Biochemist: The target is a bacterial HEAT repeat domain-containing protein: MGPFKDGWDEAKVEAVIARGDPDELLYVPIVVSLEPPDCTWSFAICKALATHADWRVRANAILGFGHLSRMCGDLERDIAPLIEAALDDAQWDVRASANDAAHDINHFLGWNLRTLD

The starting nanobody, numbered sequentially along the chain, is: QVQLVESGGGLVQAGGSLRLSCAASGFTSDIFSMAWYRQAPGKEREWVAAIFPGTDDTRYADSVKGRFTISRDNAKNTVYLQMNSLKPEDTAVYYCNVIAVSRGGDFESYWGQGTQVTVSA

The predicted pose of the binder on its target:
């Protein structure tokens, strides 16, 4: 897990975000969405990173919404346009992550988002 | 233009107190977090404390927990660090960091110029 291989807390995540290196940032959505210490905080991070210029970062942020639908049992509807845009992303990895997240969100929350299959 | 201006540093004896301020101006984006970092000579910059305006939740490095308090003034976009029971190992340049989120969803990280804190034995 890159900068988080020896564990993490909110301070480590904040420091990674503050440095802004995409090679580290790409791990942030994964760790905060799989083990959210606070659902609102983790959601805000994934939402902010979901449109990042580096496709690895935004793909993982989009995937994080699927994780949070399971881990938190609710999401704010304002991320639905982000999923919709990601389903049409130029990068196929982002489209795949968006499809997976849409399936998770539909399964756990019943939103009936568009999917690619 | 975004500006972060730290103030309140100085020389203080061990056991004393200082209050740092960081005045943030020129932001057009929502602020995600405000934080203090410090850097002693020859060492890497280390995180000290953060506040998250959305929830007003606060977090502290173990080395300062119980001695330092971070707070903010919502109306002024100003963050404070109250430093009590200061020790010589707290000697460092203290930097303000603000992370903003643009409407496009990008994090934007801003740093101040730093303010020197020196704690004498």
């Amino acid at each position: 897990m890159g900068p988080f291989k020896d564990g993490w807390d909110e301070a480590k995540v904040e420091a990674v975000i503050a440095r802004g290196d995409p090679d580290e940032l790409l791990y942030v959505p994964i760790v905060v969405s799989l083990e959210p210490p606070d659902c609102t905080w983790s959601f805000a991070i994934c939402k902010a990173l979901a449109t990042h210029a580096d496709w690895r970062v935004r793909a993982n942020a989009i995937l994080g919404f699927g994780h949070l639908s399971r881990m938190c049992g609710d999401l704010e509807r304002d991320i639905a346009p982000l999923i919709e845009a990601a389903l049409d992303d130029a990068q196929w990895d982002v489209r795949a992550s968006a499809n997976d997240a849409a399936h998770d969100i539909n399964h756990f929350l019943g939103w009936n988002l568009r999917t690619l299959d | 233009q975004v500006q972060l201006v730290e103030s309140g540093g100085g020389l203080v004896q061990a056991g004393g107190s200082l209050r740092l301020s960081c005045a943030a101006s020129g932001f057009t984006s929502d602020i995600f977090s405000m934080a203090w970092y410090r850097q002693a000579p020859g060492k890497e910059r280390e995180w000290v404390a953060a506040i998250f305006p959305g929830t007003d939740d606060t977090r502290y490095a173990d080395s300062v927990k119980g001695r330092f308090t971070i707070s903010r003034d919502n109306a002024k976009n100003t963050v404070y660090l109250q430093m009590n029971s200061l020790k010589p190992e707290d000697t460092a340049v203290y930097y303000c960091n603000v992370i903003a989120v643009s409407r496009g969803g990008d994090f934007e990280s801003y740093w101040g110029q730093g303010t020197q804190v020196t704690v004498s034995a």

Structural biologist: All structures and effects here come from computation, not experiment.

Biochemist: The first variant is S33→R in CDR1, where serine hydrogen-bonds to the target's E14. What happens?

Structural biologist: It is predicted to impair binding. No reliable pose emerges; arginine may be too long for this arrangement, despite its complementary charge.

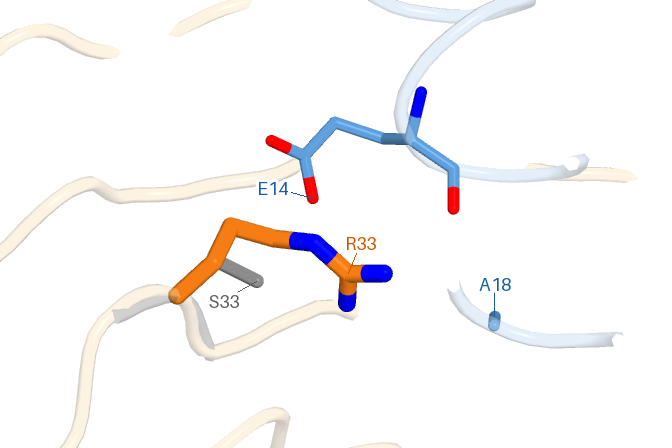
S33→R laid onto the earlier pose near E14 and A18, with the old side chain gray, the new one orange and target residues blue. Only one of the repeated predictions is pictured each time, with dashes for its possible hydrogen bonds; the text counts only contacts that most of the models share.

Biochemist: What about F107→L? That CDR3 ring rests on the target's I17, I45, A48 and L49.

Structural biologist: The mutation is predicted to impair binding and leaves the pose uncertain. Leucine is hydrophobic too, but probably covers less of that patch.

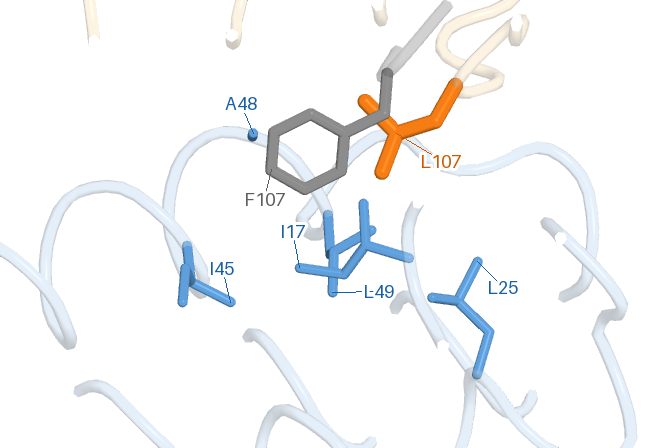
F107→L with the target's I17, L25, I45, A48 and L49.

Biochemist: And D106→Y, F107→Y and S109→P together? In CDR3, D106 grazes the target's A48, T51 and H52, F107 covers that hydrophobic patch, and S109 touches the target's A18.

Structural biologist: Impaired binding is predicted, without a dependable pose. Burying a hydroxyl or stiffening the loop could be costly, but the three effects can't be separated.

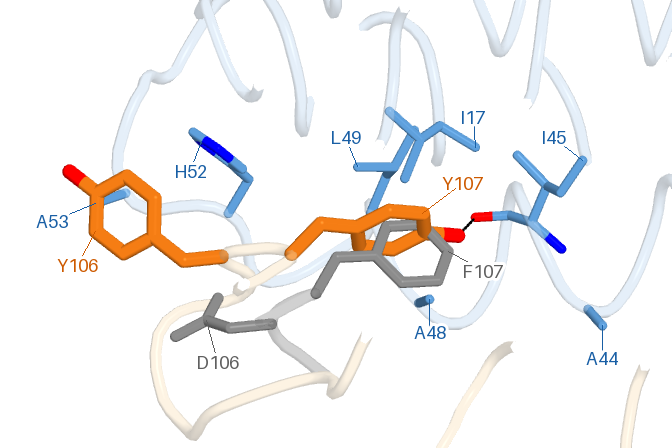
F107→Y and D106→Y near the target's I17, I45, A48, L49 and H52.

Biochemist: Next come F52→Y, N97→R and G104→P. F52, in CDR2, lies against the target's E14 and W41. In CDR3, N97 brushes the target's A18, and G104's backbone hydrogen-bonds to its T51.

Structural biologist: This trio is predicted to impair binding, with no trustworthy placement. Proline could disturb that backbone bond, though any of the three may be responsible.

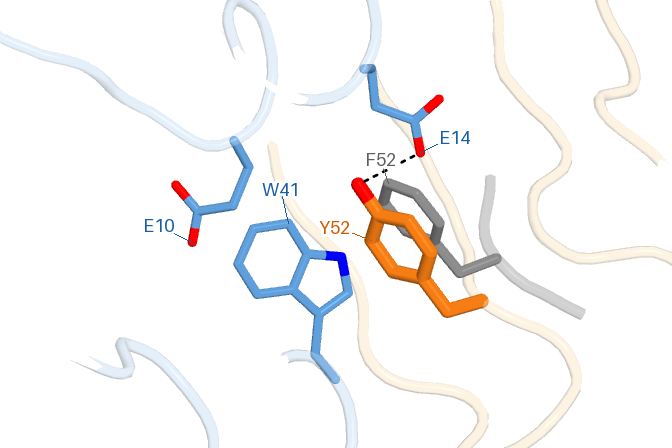
F52→Y near the target's E10, E14 and W41.

Biochemist: What if S33→R comes with F52→W and D57→V? S33 bonds to the target's E14, F52 meets its E14 and W41, and D57 in CDR2 has no stable partner.

Structural biologist: The combination is predicted to improve binding and becomes the baseline. The pose shifts: R33 forms a salt bridge with the target's E14, bonds to its backbone and touches I17. W52 covers the target's I17, A44, I45 and A48, while V57 meets its T40 and W41. Framework Y37 also reaches the target's E14 backbone and A18. Since arginine alone fares worse, its fit seems to depend on the accompanying mutations.

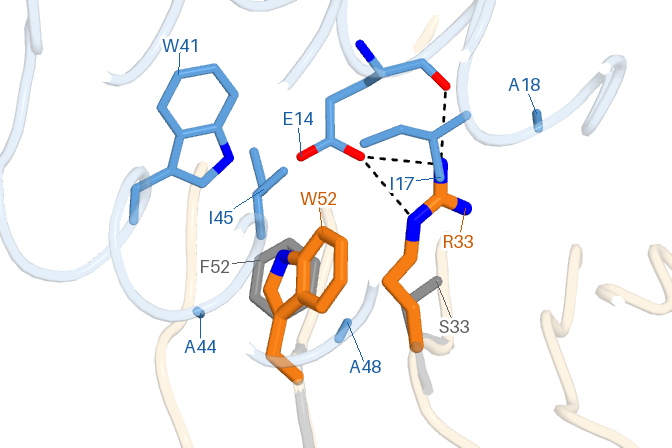
F52→W and S33→R, with the old binder laid onto the new pose, near the target's E14, I17, W41 and I45.

Biochemist: How about I99→V in CDR3, where isoleucine sits against the target's I17?

Structural biologist: That is predicted to improve binding greatly, and it is carried forward. Valine only grazes that residue, so added contact doesn't explain it. Losing a carbon may relieve crowding.

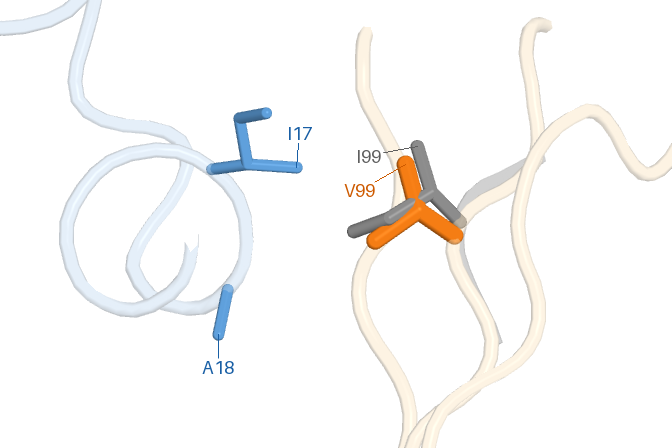
I99→V beside the target's I17 and A18.

Biochemist: And G105→F? This CDR3 glycine makes a backbone-to-backbone hydrogen bond with the target's A53.

Structural biologist: Phenylalanine is predicted to impair binding. The bond disappears, and the residue only skims the target's T51 and A53. The loop may need glycine's flexibility.

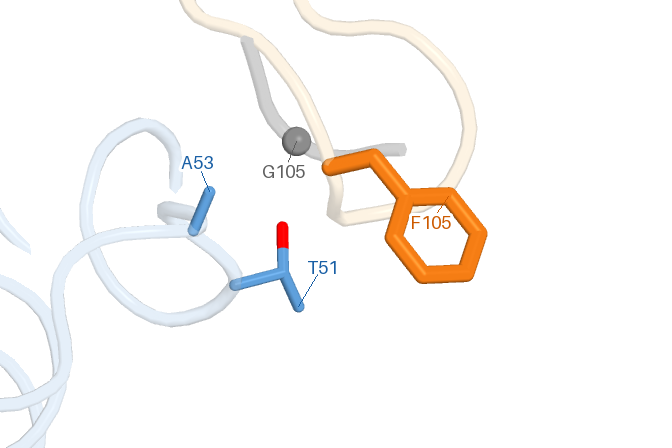
G105→F near the target's T51 and A53.

Biochemist: F107 now contacts the target's I17, G20, L25, L49 and H52. What does F107→S do?

Structural biologist: It is predicted to impair binding severely. Serine keeps the target's G20 and hydrogen-bonds to its H52, but loses the three aliphatic partners. Extra packing by the binder's F32 and V57 apparently can't compensate.

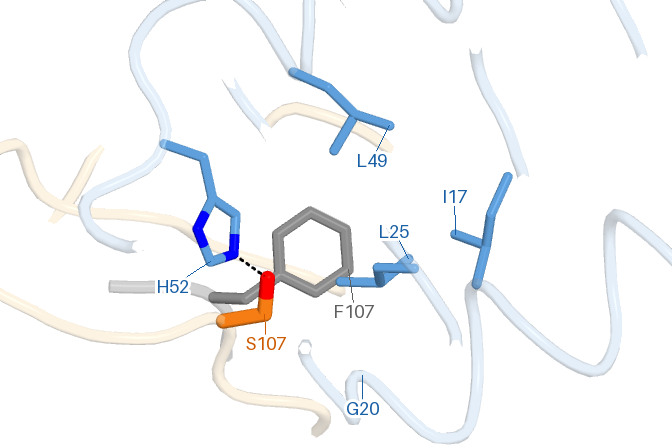
F107→S with the target's I17, G20, L25, L49 and H52.

Biochemist: And F107→A, replacing the same ring?

Structural biologist: Alanine is also predicted to impair binding sharply, and no convincing pose remains. A methyl group is presumably too small to fill the site.

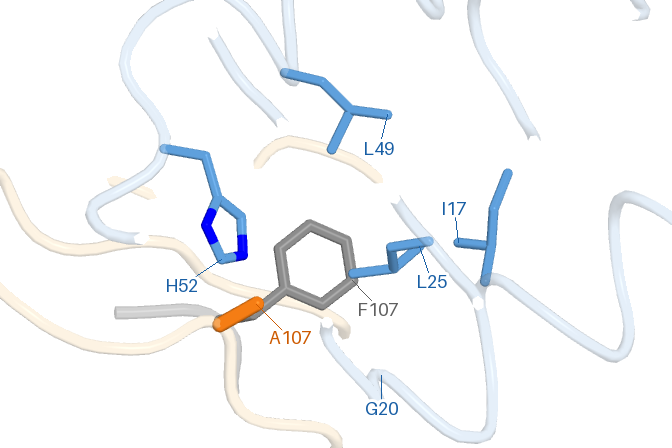
F107→A with the target's I17, G20, L25, L49 and H52.

Biochemist: V101 in CDR3 has no lasting target contact in this baseline. What about V101→I?

Structural biologist: The mutation is predicted to improve binding and joins the baseline. Isoleucine just reaches the target's A48 and T51, perhaps filling a small gap, though those contacts are faint.

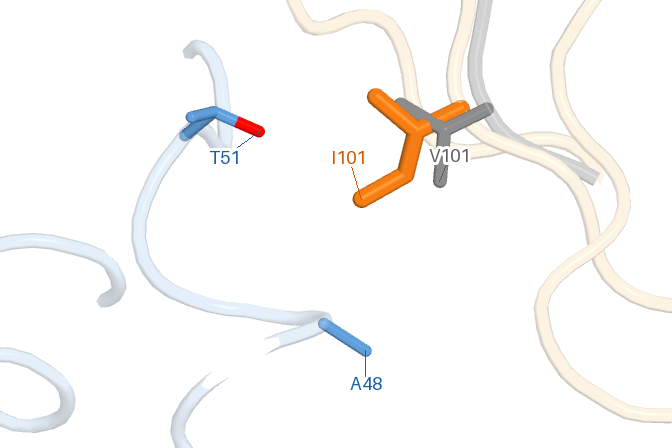
V101→I near the target's A48 and T51.

Biochemist: How does F107→T fare, with the ring still against the target's I17, G20, L25, L49 and H52?

Structural biologist: It is predicted to impair binding heavily. Threonine touches the target's G20 and L25 and hydrogen-bonds to its H52, but misses I17 and L49. A polar bond again seems a poor substitute for broad hydrophobic coverage.

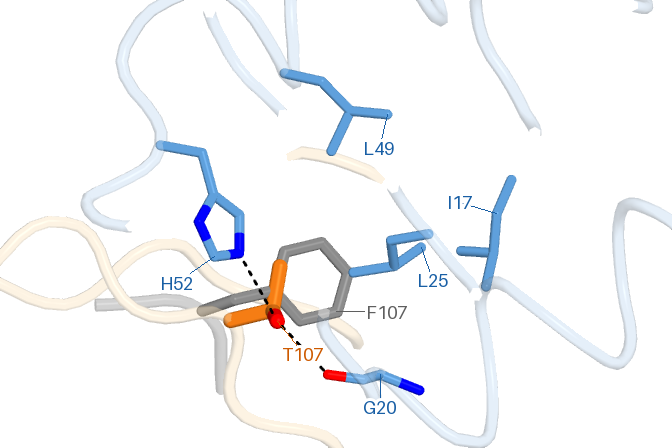
F107→T with the target's I17, G20, L25, L49 and H52.

Biochemist: What of W52→I? Tryptophan currently spans the target's I17, W41, A44 and I45.

Structural biologist: Isoleucine is predicted to improve binding, giving a new baseline. It retains only the target's A44, but the binder's F32 gains the target's I17 and I45, and I101 settles against its A48. A smaller side chain may let these neighbors move in, outweighing lost contacts that include the binder's G105 backbone bond.

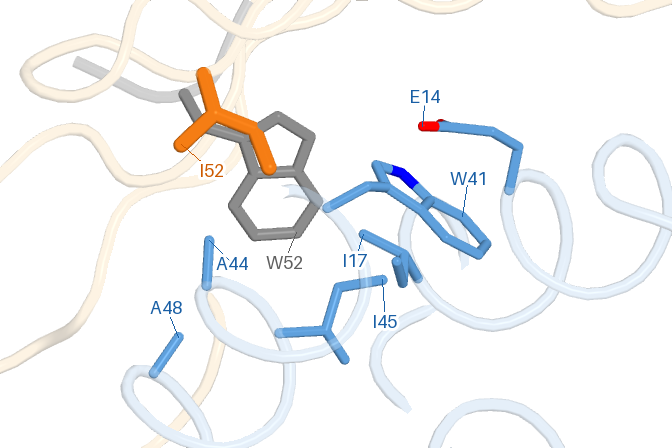
W52→I near the target's I17, W41, A44 and I45.

Biochemist: G105 now only brushes the target's T51, H52 and A53. What about G105→P?

Structural biologist: Proline is predicted to impair binding markedly. It skims the target's H52 and A53, while the binder's I101 and F107 both lose the target's A48, and F107 its I17. A rigid backbone probably pulls CDR3 out of position.

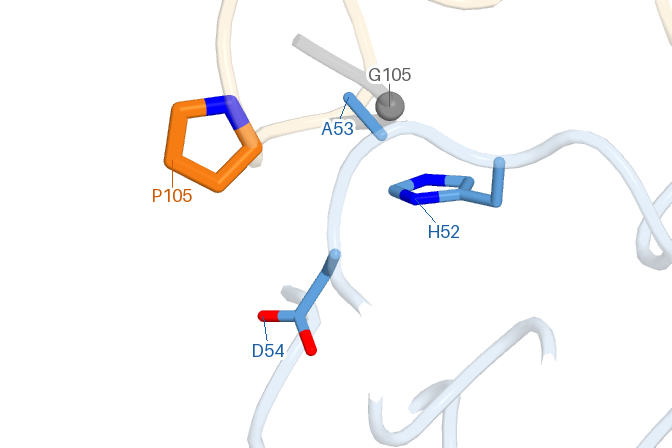
G105→P, with the old binder laid onto the new pose, near the target's H52, A53 and D54.

Biochemist: And F32→A in CDR1, where the ring covers the target's I17, I45 and A48?

Structural biologist: That is predicted to impair binding substantially. Alanine holds no stable contact and the pose shifts, costing the binder's R59 and I101 their packing on the target's D38 and A48, respectively. The ring likely anchors the arrangement.

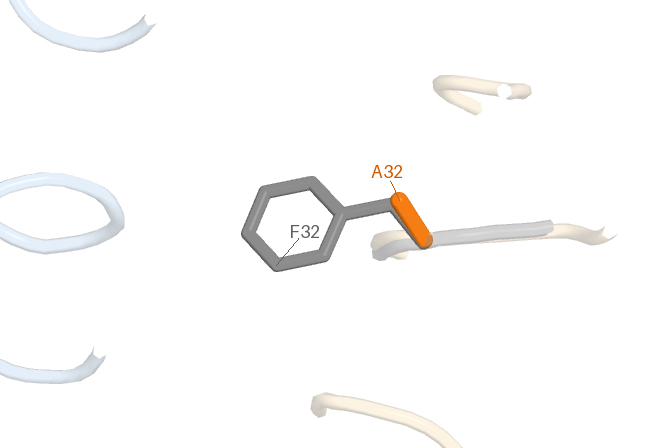
F32→A, with the old binder laid onto the new pose and no target residue close enough to draw.

Biochemist: Take A50→T, I52→S and G105→H together. A50 in CDR2 grazes the target's E14, I52 rests on its A44, and G105 brushes its T51, H52 and A53.

Structural biologist: The set is predicted to impair binding strongly. T50 hydrogen-bonds to the target's E14, and H105 packs against its T51, H52 and A53 with a backbone bond to A53, but S52 loses contact. Lost hydrophobic packing or lost flexibility might outweigh the gains; no single mutation can be blamed.

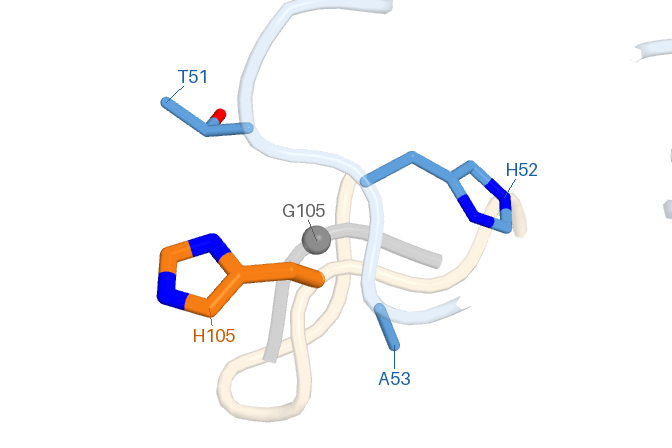
G105→H beside the target's T51, H52 and A53.

Biochemist: Does D30→R matter? That CDR1 aspartate has no regular partner on the target.

Structural biologist: Binding is predicted to stay about the same, so the baseline stands. Arginine finds no partner either, which probably makes the charge reversal harmless.

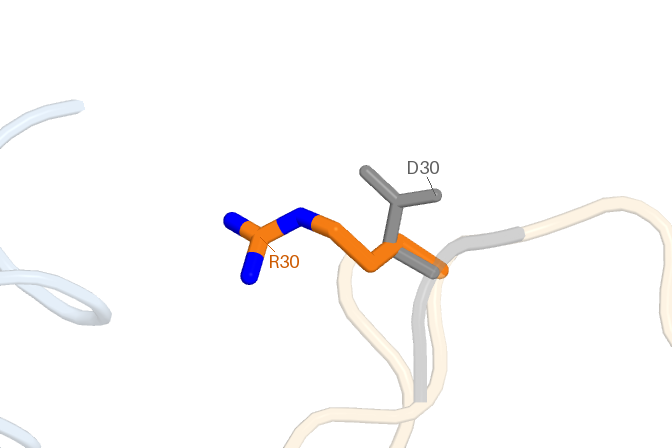
D30→R, with no target residue close enough to draw.

Biochemist: And T55→V in CDR2, where threonine leans on the target's T40?

Structural biologist: Predicted binding is essentially unchanged, and threonine stays. Valine keeps the contact, and the binder's Y37 gains a bond to the target's A15 backbone. Threonine's hydroxyl appears dispensable.

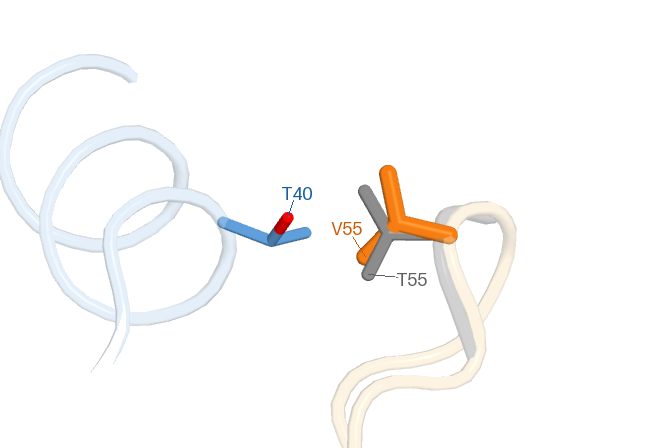
T55→V beside the target's T40.

Biochemist: What about N97→H, where asparagine lightly touches the target's A18?

Structural biologist: Histidine is predicted to impair binding considerably. It packs against that alanine and the binder's G105 regains its backbone bond, but V99 loses the packing it has by now made on the target's I17. Extra bulk may wedge the surfaces apart.

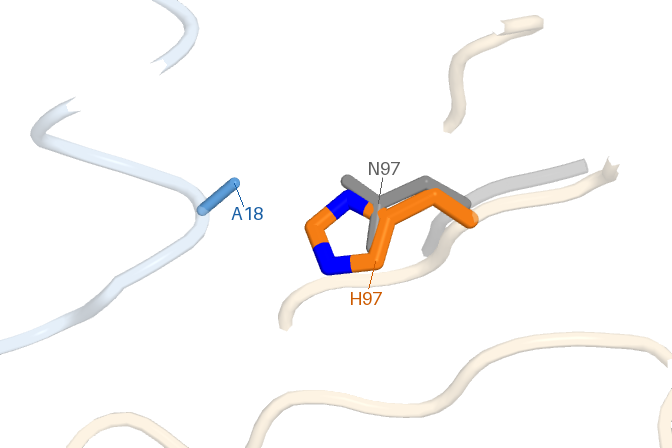
N97→H beside the target's A18.

Biochemist: Which design comes out best overall?

Structural biologist: The one carrying S33→R, F52→I, D57→V, I99→V and V101→I. Its modelled interface is confident, and it is predicted to bind far better than the start: QVQLVESGGGLVQAGGSLRLSCAASGFTSDIFRMAWYRQAPGKEREWVAAIIPGTDVTRYADSVKGRFTISRDNAKNTVYLQMNSLKPEDTAVYYCNVVAISRGGDFESYWGQGTQVTVSA

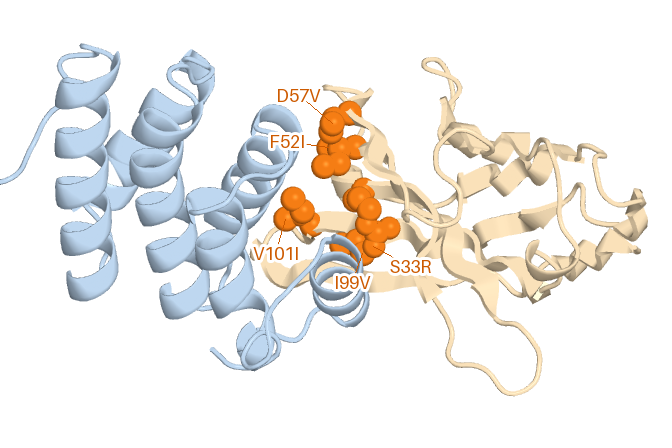
The final complex, with the target pale blue, the binder pale orange and side chains that differ from the start as orange spheres.

Biochemist: So what does this target want from a binder?

Structural biologist: The predictions favor phenylalanines at binder positions 32 and 107, covering the target's hydrophobic I17, L25, I45, A48 and L49. Around them, they favor carefully sized aliphatic residues: I52 on the target's A44, V57 on its T40 and W41, V99 on its I17, and I101 on its A48.

The binder's R33 pairs with the target's E14, given suitable neighbors, and R59 pairs with its E10 and D38. Framework W47 packs on the target's E10, A11 and E14, while Y37, G104 and S109 hydrogen-bond to the target's backbone. Binder positions 30 and 55 look tolerant.

The predictions argue against shrinking either phenylalanine, replacing the binder's G105 or enlarging its N97, even when doing so adds a hydrogen bond or a contact.